Q: The target is a CENP-V/GFA domain-containing protein from Salinisphaera, and the binder is a 94-residue minibinder.

Target: MATVYELSCDCGAIRLTARDAPIRSTYCHCESCRELYGVEVLSASAWPNDAVKRTVSGEATLIGHRLAGRRMWRYHCSECGRLMHGRNRDGDIVIPNERFREAAGGRLPDAVAPAAHWFYNQRVLDIGDDLPKHAADNRGDTPADTPEG

Starting design: MKLKYIIVEKLLELQKEGKISFIKATKYILKVAEKYPDDEDLAKYVAKILIKMIKSPRGYIGGYGLHSVIKIIRPHLSEEEKKELREAMIENAN

The predicted pose of the binder on its target:
């Protein structure tokens, strides 16, 4: 039986259904993740596009937006503005792991636990765990927002 | 006019002039909204300001400040005010 995660925005109008397992899960220290998600480090997982179904209710929609000069698209609930997921240049769906923690009643499922730190050169916190810490990303494997051109 | 309104209006001016980013402006508006979470008149005013900011040339719909402000103010908004805010966000993305 496949594992299914049901995630929602703050107002309930947008739901994400993620199936099975992420491609990877990481801590991202990059500036855009910190600013856009309001965190000092972003815990997020990348999922195959076909593993994530997006369901809207009423007049709600997911609004895609991209910072000028950046490659990653980010998708917001049209009702409450919550940033629900990104889409990286490989087409993977990047979901902030806080969605999984909220859906599970406060505990992050082991299957989405981060396995590495990316963009550690941009960090605002030193992290004392034993996970690998990479100064940048493996291109296309993380929720990274790279400059164009 | 009361200080809370003056602060919010000044933040709009600074953001429209490019002196602070959309993300920073919404973080500061959040501090005002958090201080007066039950003030319905302020909530409706903040919604009008957010709509103007989103529609401005330097408008955006990202950052945790925006959705955090909306979480506080949205319970005070009429259905028409909610629709206007939704339409502004959709327009910005197009």
């Amino acid at each position: 039986m496949a594992t299914v995660y049901e995630l929602s925005c703050d107002c309930g109008a947008i739901r994400l259904t993620a199936r099975d397992a992420p491609i990877r899960s990481t801590y991202c220290h990059c500036e855009s993740c910190r600013e856009l998600y309001g965190v000092e480090v972003l815990s997020a997982s990348a999922w195959p596009n076909d593993a994530v179904k997006r369901t809207v209710s009423g007049e709600a929609t997911l609004i895609g937006h991209r910072l000028a000069g950046r490659r990653m698209w980010r998708y917001h609930c049209s009702e409450c503005g919550r940033l629900m997921h990104g889409r990286n240049r490989d087409g993977d769906i990047v979901i902030p792991n806080e969605r999984f923690r909220e859906a599970a009643g406060g505990r992050l499922p082991d299957a989405v636990a981060p396995a590495a730190h990316w963009f550690y050169n941009q960090r605002v916190l030193d992290i004392g765990d034993d996970l690998p810490k990479h100064a940048a990303d493996n291109r296309g494997d993380t929720p990274a927002d790279t400059p164009e051109g | 006019m009361k200080l809370k309104y003056i602060i919010v209006e000044k933040l709009l001016e600074l953001q429209k002039e490019g002196k602070i980013s959309f993300i920073k402006a919404t973080k500061y508006i959040l501090k005002v909204a958090e201080k007066y979470p039950d003030d319905e008149d302020l909530a409706k005013y903040v919604a009008k300001i957010l709509i103007k900011m989103i529609k401005s040339p330097r408008g955006y719909i990202g950052g945790y400040g925006l959705h955090s402000v909306i979480k506080i103010i949205r319970p005070h908004l009429s259905e028409e005010e909610k629709k206007e805010l939704r339409e502004a966000m959709i327009e910005n993305a197009n």

How does the design sit on the target?

A: All structures and outcomes here come from comparing computed models, not from measurement. The binder's loop residues Y60 and I61 lie around target H65, while its I23 and Y64 meet the stretch from target E35 to G38. Along binder helix 4, H67, I70 and R74 follow the target loop from E79 to R82. Helix 5 sets R86 between target E59 and E79, and M89 and I90 against target S78.

Q: What do R74K and R86L do in the first trial?

A: They are predicted to weaken binding greatly. Both binder arginines form salt bridges with target E79, and R86 also with target E59; without them, the binder cannot be placed reliably. Lysine's shorter reach and leucine's lack of charge could each contribute.

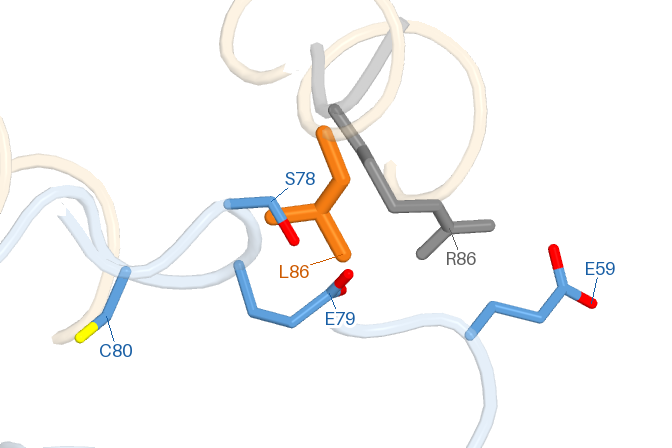
R86L overlaid on the earlier pose, with the old side chain gray, the new one orange, and target E59, S78, E79 and C80 blue. These views use one predicted model apiece and draw its polar contacts as dashes; the discussion ignores those that don't recur across predictions.

Q: And Q15Y with R58K?

A: The modelled interface improves, and both substitutions are carried forward. Neither position, in helix 1 and a loop respectively, holds a steady target contact before or after. However, binder Y60 gains packing against target R74 and H76 and a hydrogen bond to H76, while binder I61 releases target I63 and H76. The benefit is probably indirect and cannot be assigned to either substitution.

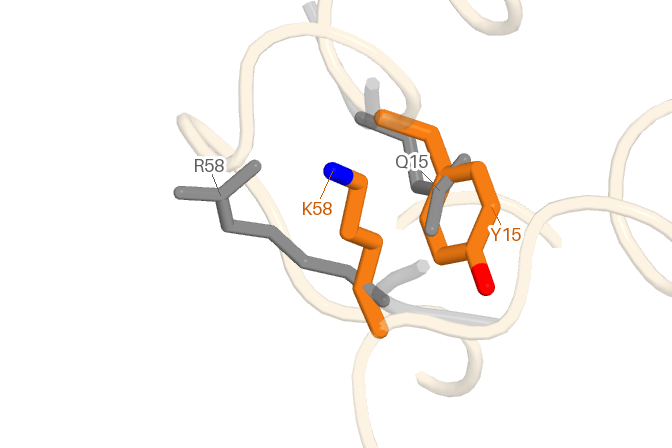
Q15Y and R58K, with no target residue close enough to draw.

Q: How about V8A with L42F?

A: This pair comes out ahead in the prediction and becomes the best design so far. Old and new side chains alike, in helices 1 and 3, lack lasting target contacts, but binder Y60 now also reaches target R66. Shrinking one hydrophobic side chain and enlarging another may adjust the binder's own packing.

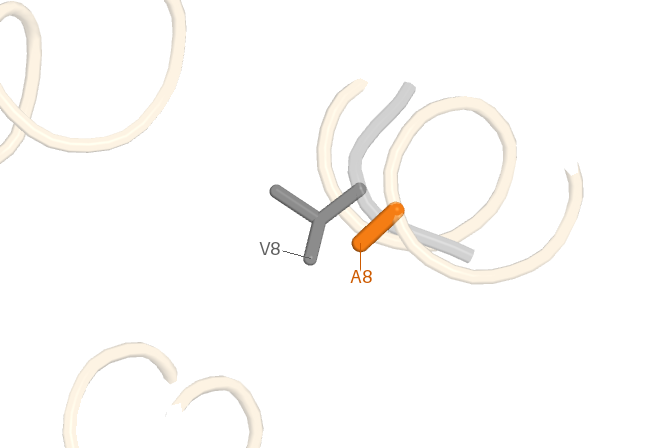
V8A, with no target residue within drawing range.

Q: What follows from I23A?

A: The predicted effect is negative. In helix 2, isoleucine rests against target E35 and L36, whereas alanine reaches only E35. Binder Y60 also loses target R66 and H76. A methyl group seems too small to cover the target's leucine.

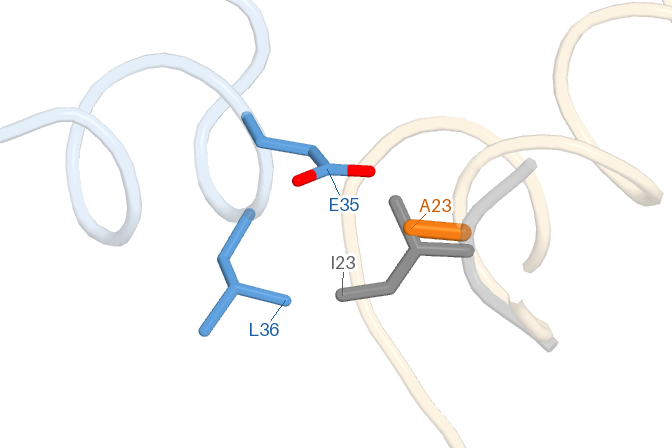
I23A beside target E35 and L36.

Q: What about Y60Q with M89D?

A: The modelled interface deteriorates sharply. Binder Y60 had touched target L36, H65, R66, L67, R74 and H76, and binder M89 target I63 and S78; the variant has no dependable placement. Losing the ring or putting a charge beside isoleucine could be responsible.

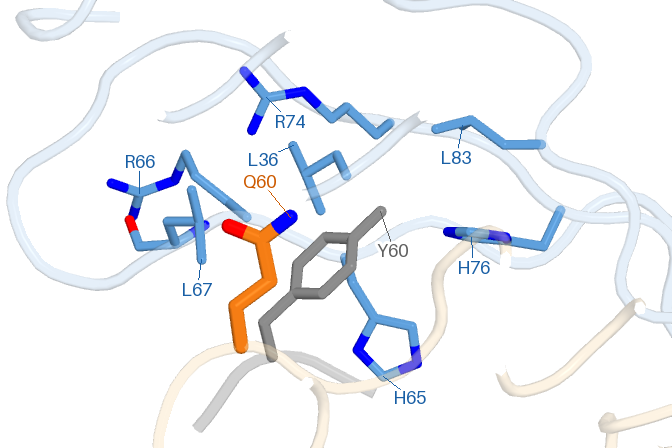
Y60Q overlaid on the earlier pose, among target residues including L36, H65, L67 and H76.

Q: And M89R with I90Y?

A: These are expected to reduce affinity greatly. The original helix 5 side chains together cover target T61, I63 and S78, and the variant's position is uncertain. A charge and a bulky ring may suit this patch poorly, though their effects are not separated.

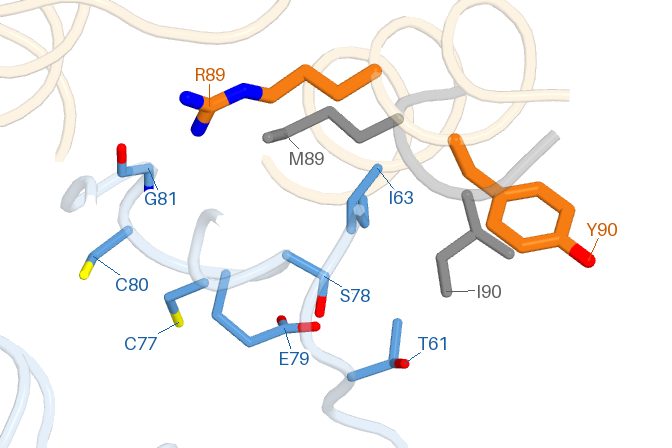
M89R and I90Y near target residues including T61, I63 and S78.

Q: How does R86K fare?

A: It falls far behind in the prediction. Lysine keeps the salt bridges to target E59 and E79 and adds a hydrogen bond to the E59 backbone, so local contacts do not explain the drop. Elsewhere, binder Y60 loses packing with target H76, and binder M89 with target I63. Positive charge alone appears insufficient here.

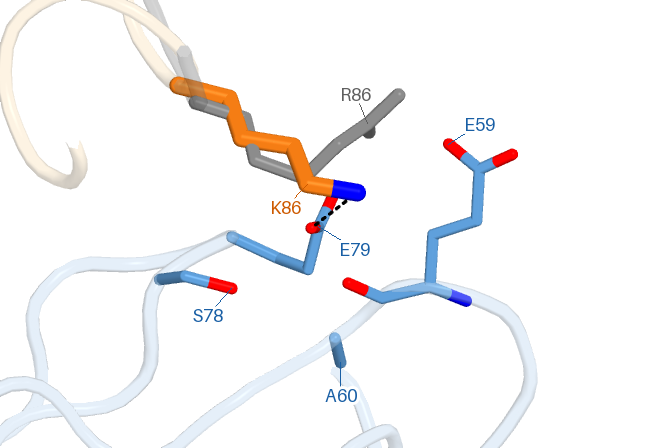
R86K with target E59, A60, S78 and E79.

Q: What does N94Y do?

A: It is predicted to weaken binding. The binder's terminal residue still touches target H65 but loses its backbone hydrogen bond with target G64, and binder Y60 loses target H76. The larger side chain may pull the backbone out of position.

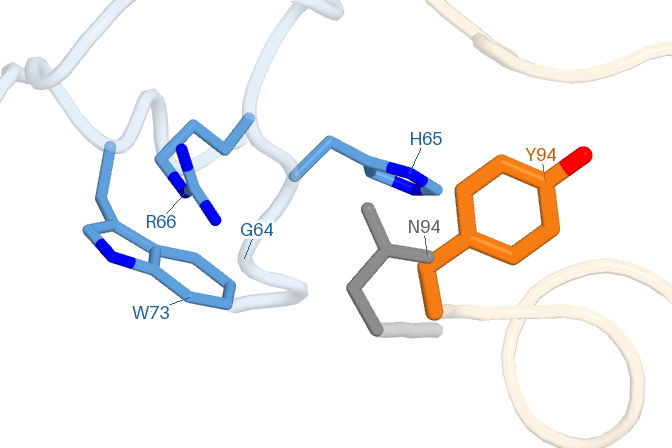
N94Y with target G64, H65, R66 and W73.

Q: And I23K?

A: It comes out behind in the prediction. Lysine only grazes target E35, despite their opposite charges, and leaves target L36. Binder Y60, I61 and M89 lose contacts too. As with alanine, missing hydrophobic packing is a plausible cause.

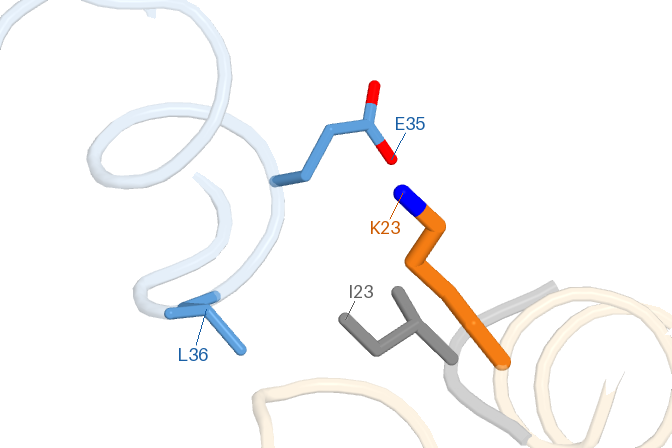
I23K beside target E35 and L36.

Q: What happens with R74Y?

A: The predicted effect is strongly negative. The binder's arginine had offered target E79 a salt bridge and a hydrogen bond to its backbone; with tyrosine, no trustworthy arrangement emerges. A neutral ring presumably cannot replace that charge pairing.

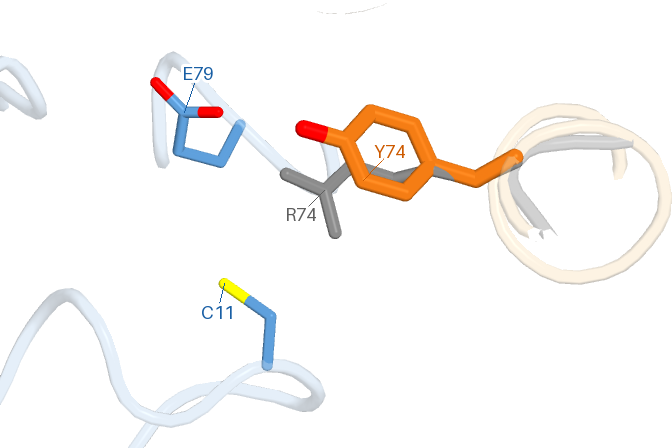
R74Y overlaid on the earlier pose, near target C11 and E79.

Q: And I23S together with R74Y?

A: Binding is predicted to weaken greatly. Binder I23 had met target E35 and L36, and binder R74 target E79, but the new contacts cannot be read with confidence. R74Y does similar damage alone, so serine's share is unknown.

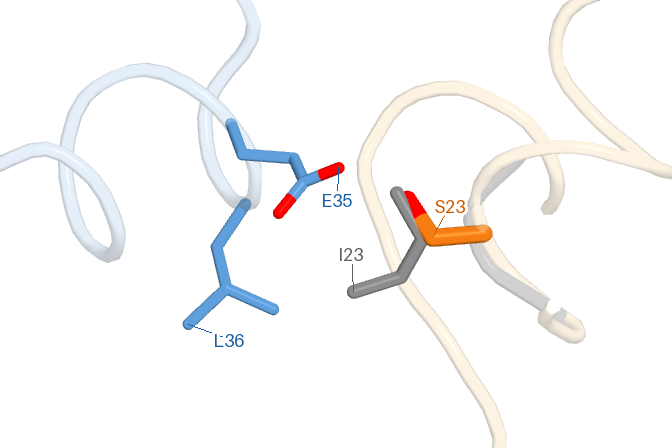
I23S overlaid on the earlier pose, beside target E35 and L36.

Q: What does H67Y do?

A: It is expected to enhance affinity and joins the best design so far. This helix 4 position keeps target G81 and R82, and trades a hydrogen bond to target D10 for packing against target L83. The larger ring probably covers this loop better by reaching the leucine.

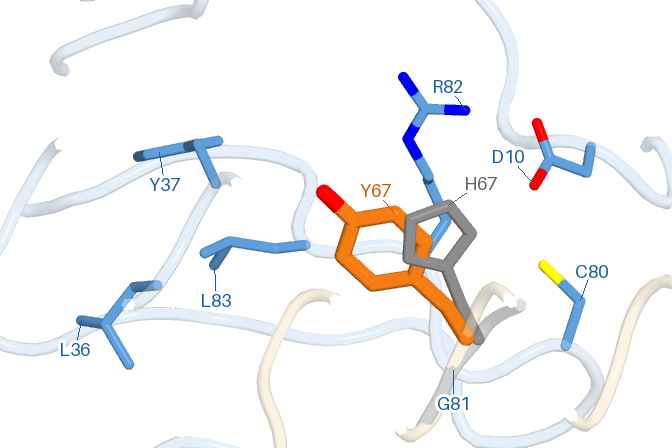
H67Y among target residues including D10, G81, R82 and L83.

Q: How about K27L?

A: The modelled interface deteriorates markedly. Lysine, in helix 2, only brushes target E35, and leucine has no steady contact. Lost attraction to the glutamate may matter, but so faint a contact hardly explains the size of the effect.

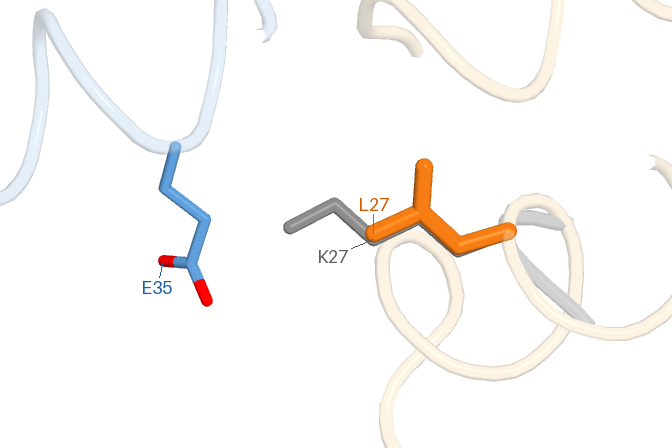
K27L near target E35.

Q: And Y60E?

A: A large loss of affinity is expected. Of the tyrosine's broad set of target partners, glutamate keeps only L67, and the hydrogen bond to H76 goes. Binder I61 also loses its backbone hydrogen bond to target H65. This site seems to need a broad aromatic surface.

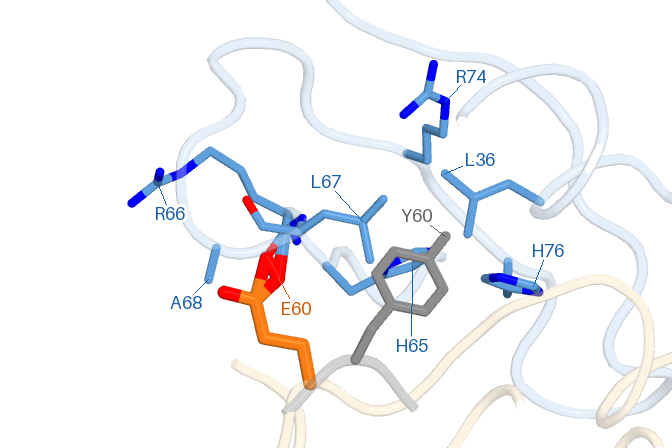
Y60E among target residues including L36, H65, L67 and H76.

Q: What comes of N92Y?

A: It comes out far behind in the prediction. Asparagine and tyrosine both merely skim target H65 from helix 5, so the contacts offer no explanation.

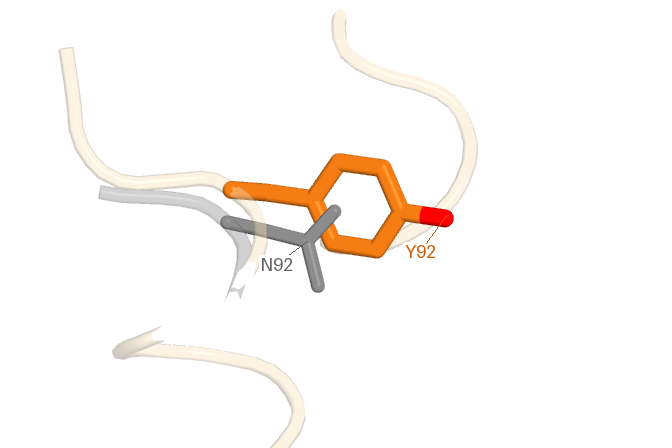
N92Y, with no target residue near enough to draw.

Q: What about L12K with Y67H?

A: Together they have a strongly negative predicted effect. Restoring histidine keeps target G81 and R82 but gives up L83. Binder position 12, in helix 1, has no steady target contact either way. Since this loss exceeds the earlier gain from H67Y, lysine may add harm by disturbing the binder's fold.

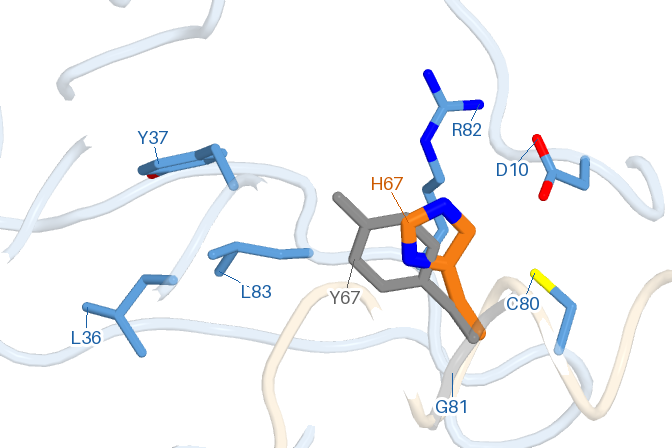
Y67H among target residues including G81, R82 and L83.

Q: And G63F with A93M?

A: They are predicted to weaken binding substantially. Glycine hardly meets the target, while phenylalanine lies against target I63, H65 and H76. Methionine only grazes target I63, where alanine had packed. Binder I23 and Y60 both lose target L36, and I23 also loses target E35. Added bulk at either loop position may displace the binder.

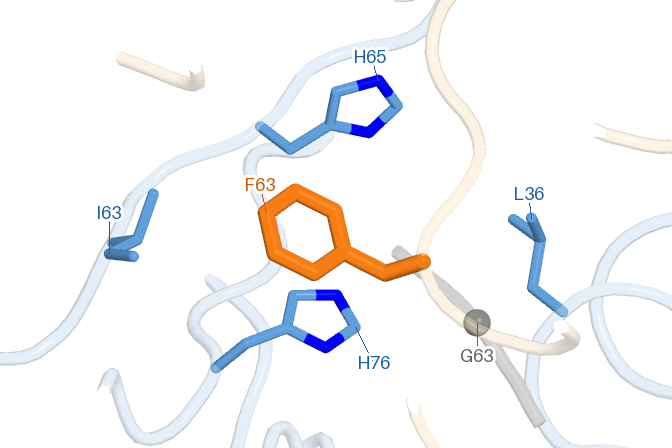
G63F with target L36, I63, H65 and H76.

Q: How do Y67Q and A93W fare?

A: The modelled interface deteriorates. Glutamine replaces packing against target L83 with a hydrogen bond to its backbone. Tryptophan keeps target I63 and adds H65 and H76, but binder I61 loses target H65, and binder Y60 target R66. The new contacts may not repay those displaced, though neither substitution can be singled out.

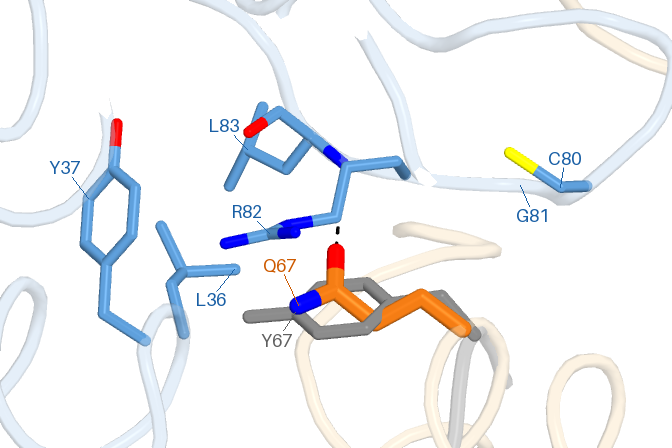
Y67Q among target residues including G81, R82 and L83.

Q: Which design is best overall?

A: The one carrying V8A, Q15Y, L42F, R58K and H67Y. It comes out far ahead of the start in the prediction, with a confidently modelled interface.

Final design: MKLKYIIAEKLLELYKEGKISFIKATKYILKVAEKYPDDEDFAKYVAKILIKMIKSPKGYIGGYGLYSVIKIIRPHLSEEEKKELREAMIENAN

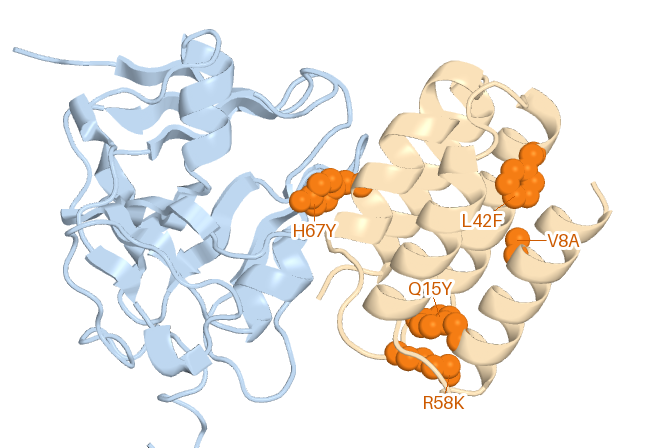
The whole final complex, with the target pale blue, the binder pale orange and side chains that differ from the start as orange spheres.

Q: What does this target want from a binder?

A: The predictions favor tyrosine at binder position 60, spanning target L36, H65 and H76, and at 67, reaching target L83. They favor arginines at binder 74 and 86 facing the acidic patch of target E59 and E79; even lysine falls short at 86. Binder 23 appears to need a sizeable hydrophobic side chain against target L36, and asparagine at 94 preserves the backbone pairing with target G64. Binder M89 and I90 also look worth keeping, though that evidence comes from paired substitutions. Binder I61, Y64 and I70 contribute contacts but are untested.

The predictions discourage removing those rings or arginines, shrinking or charging binder 23, and, less certainly, adding bulk at binder 63 or 93. They also favor retaining binder K27 and N92, so a position that scarcely touches the target is not necessarily free to change.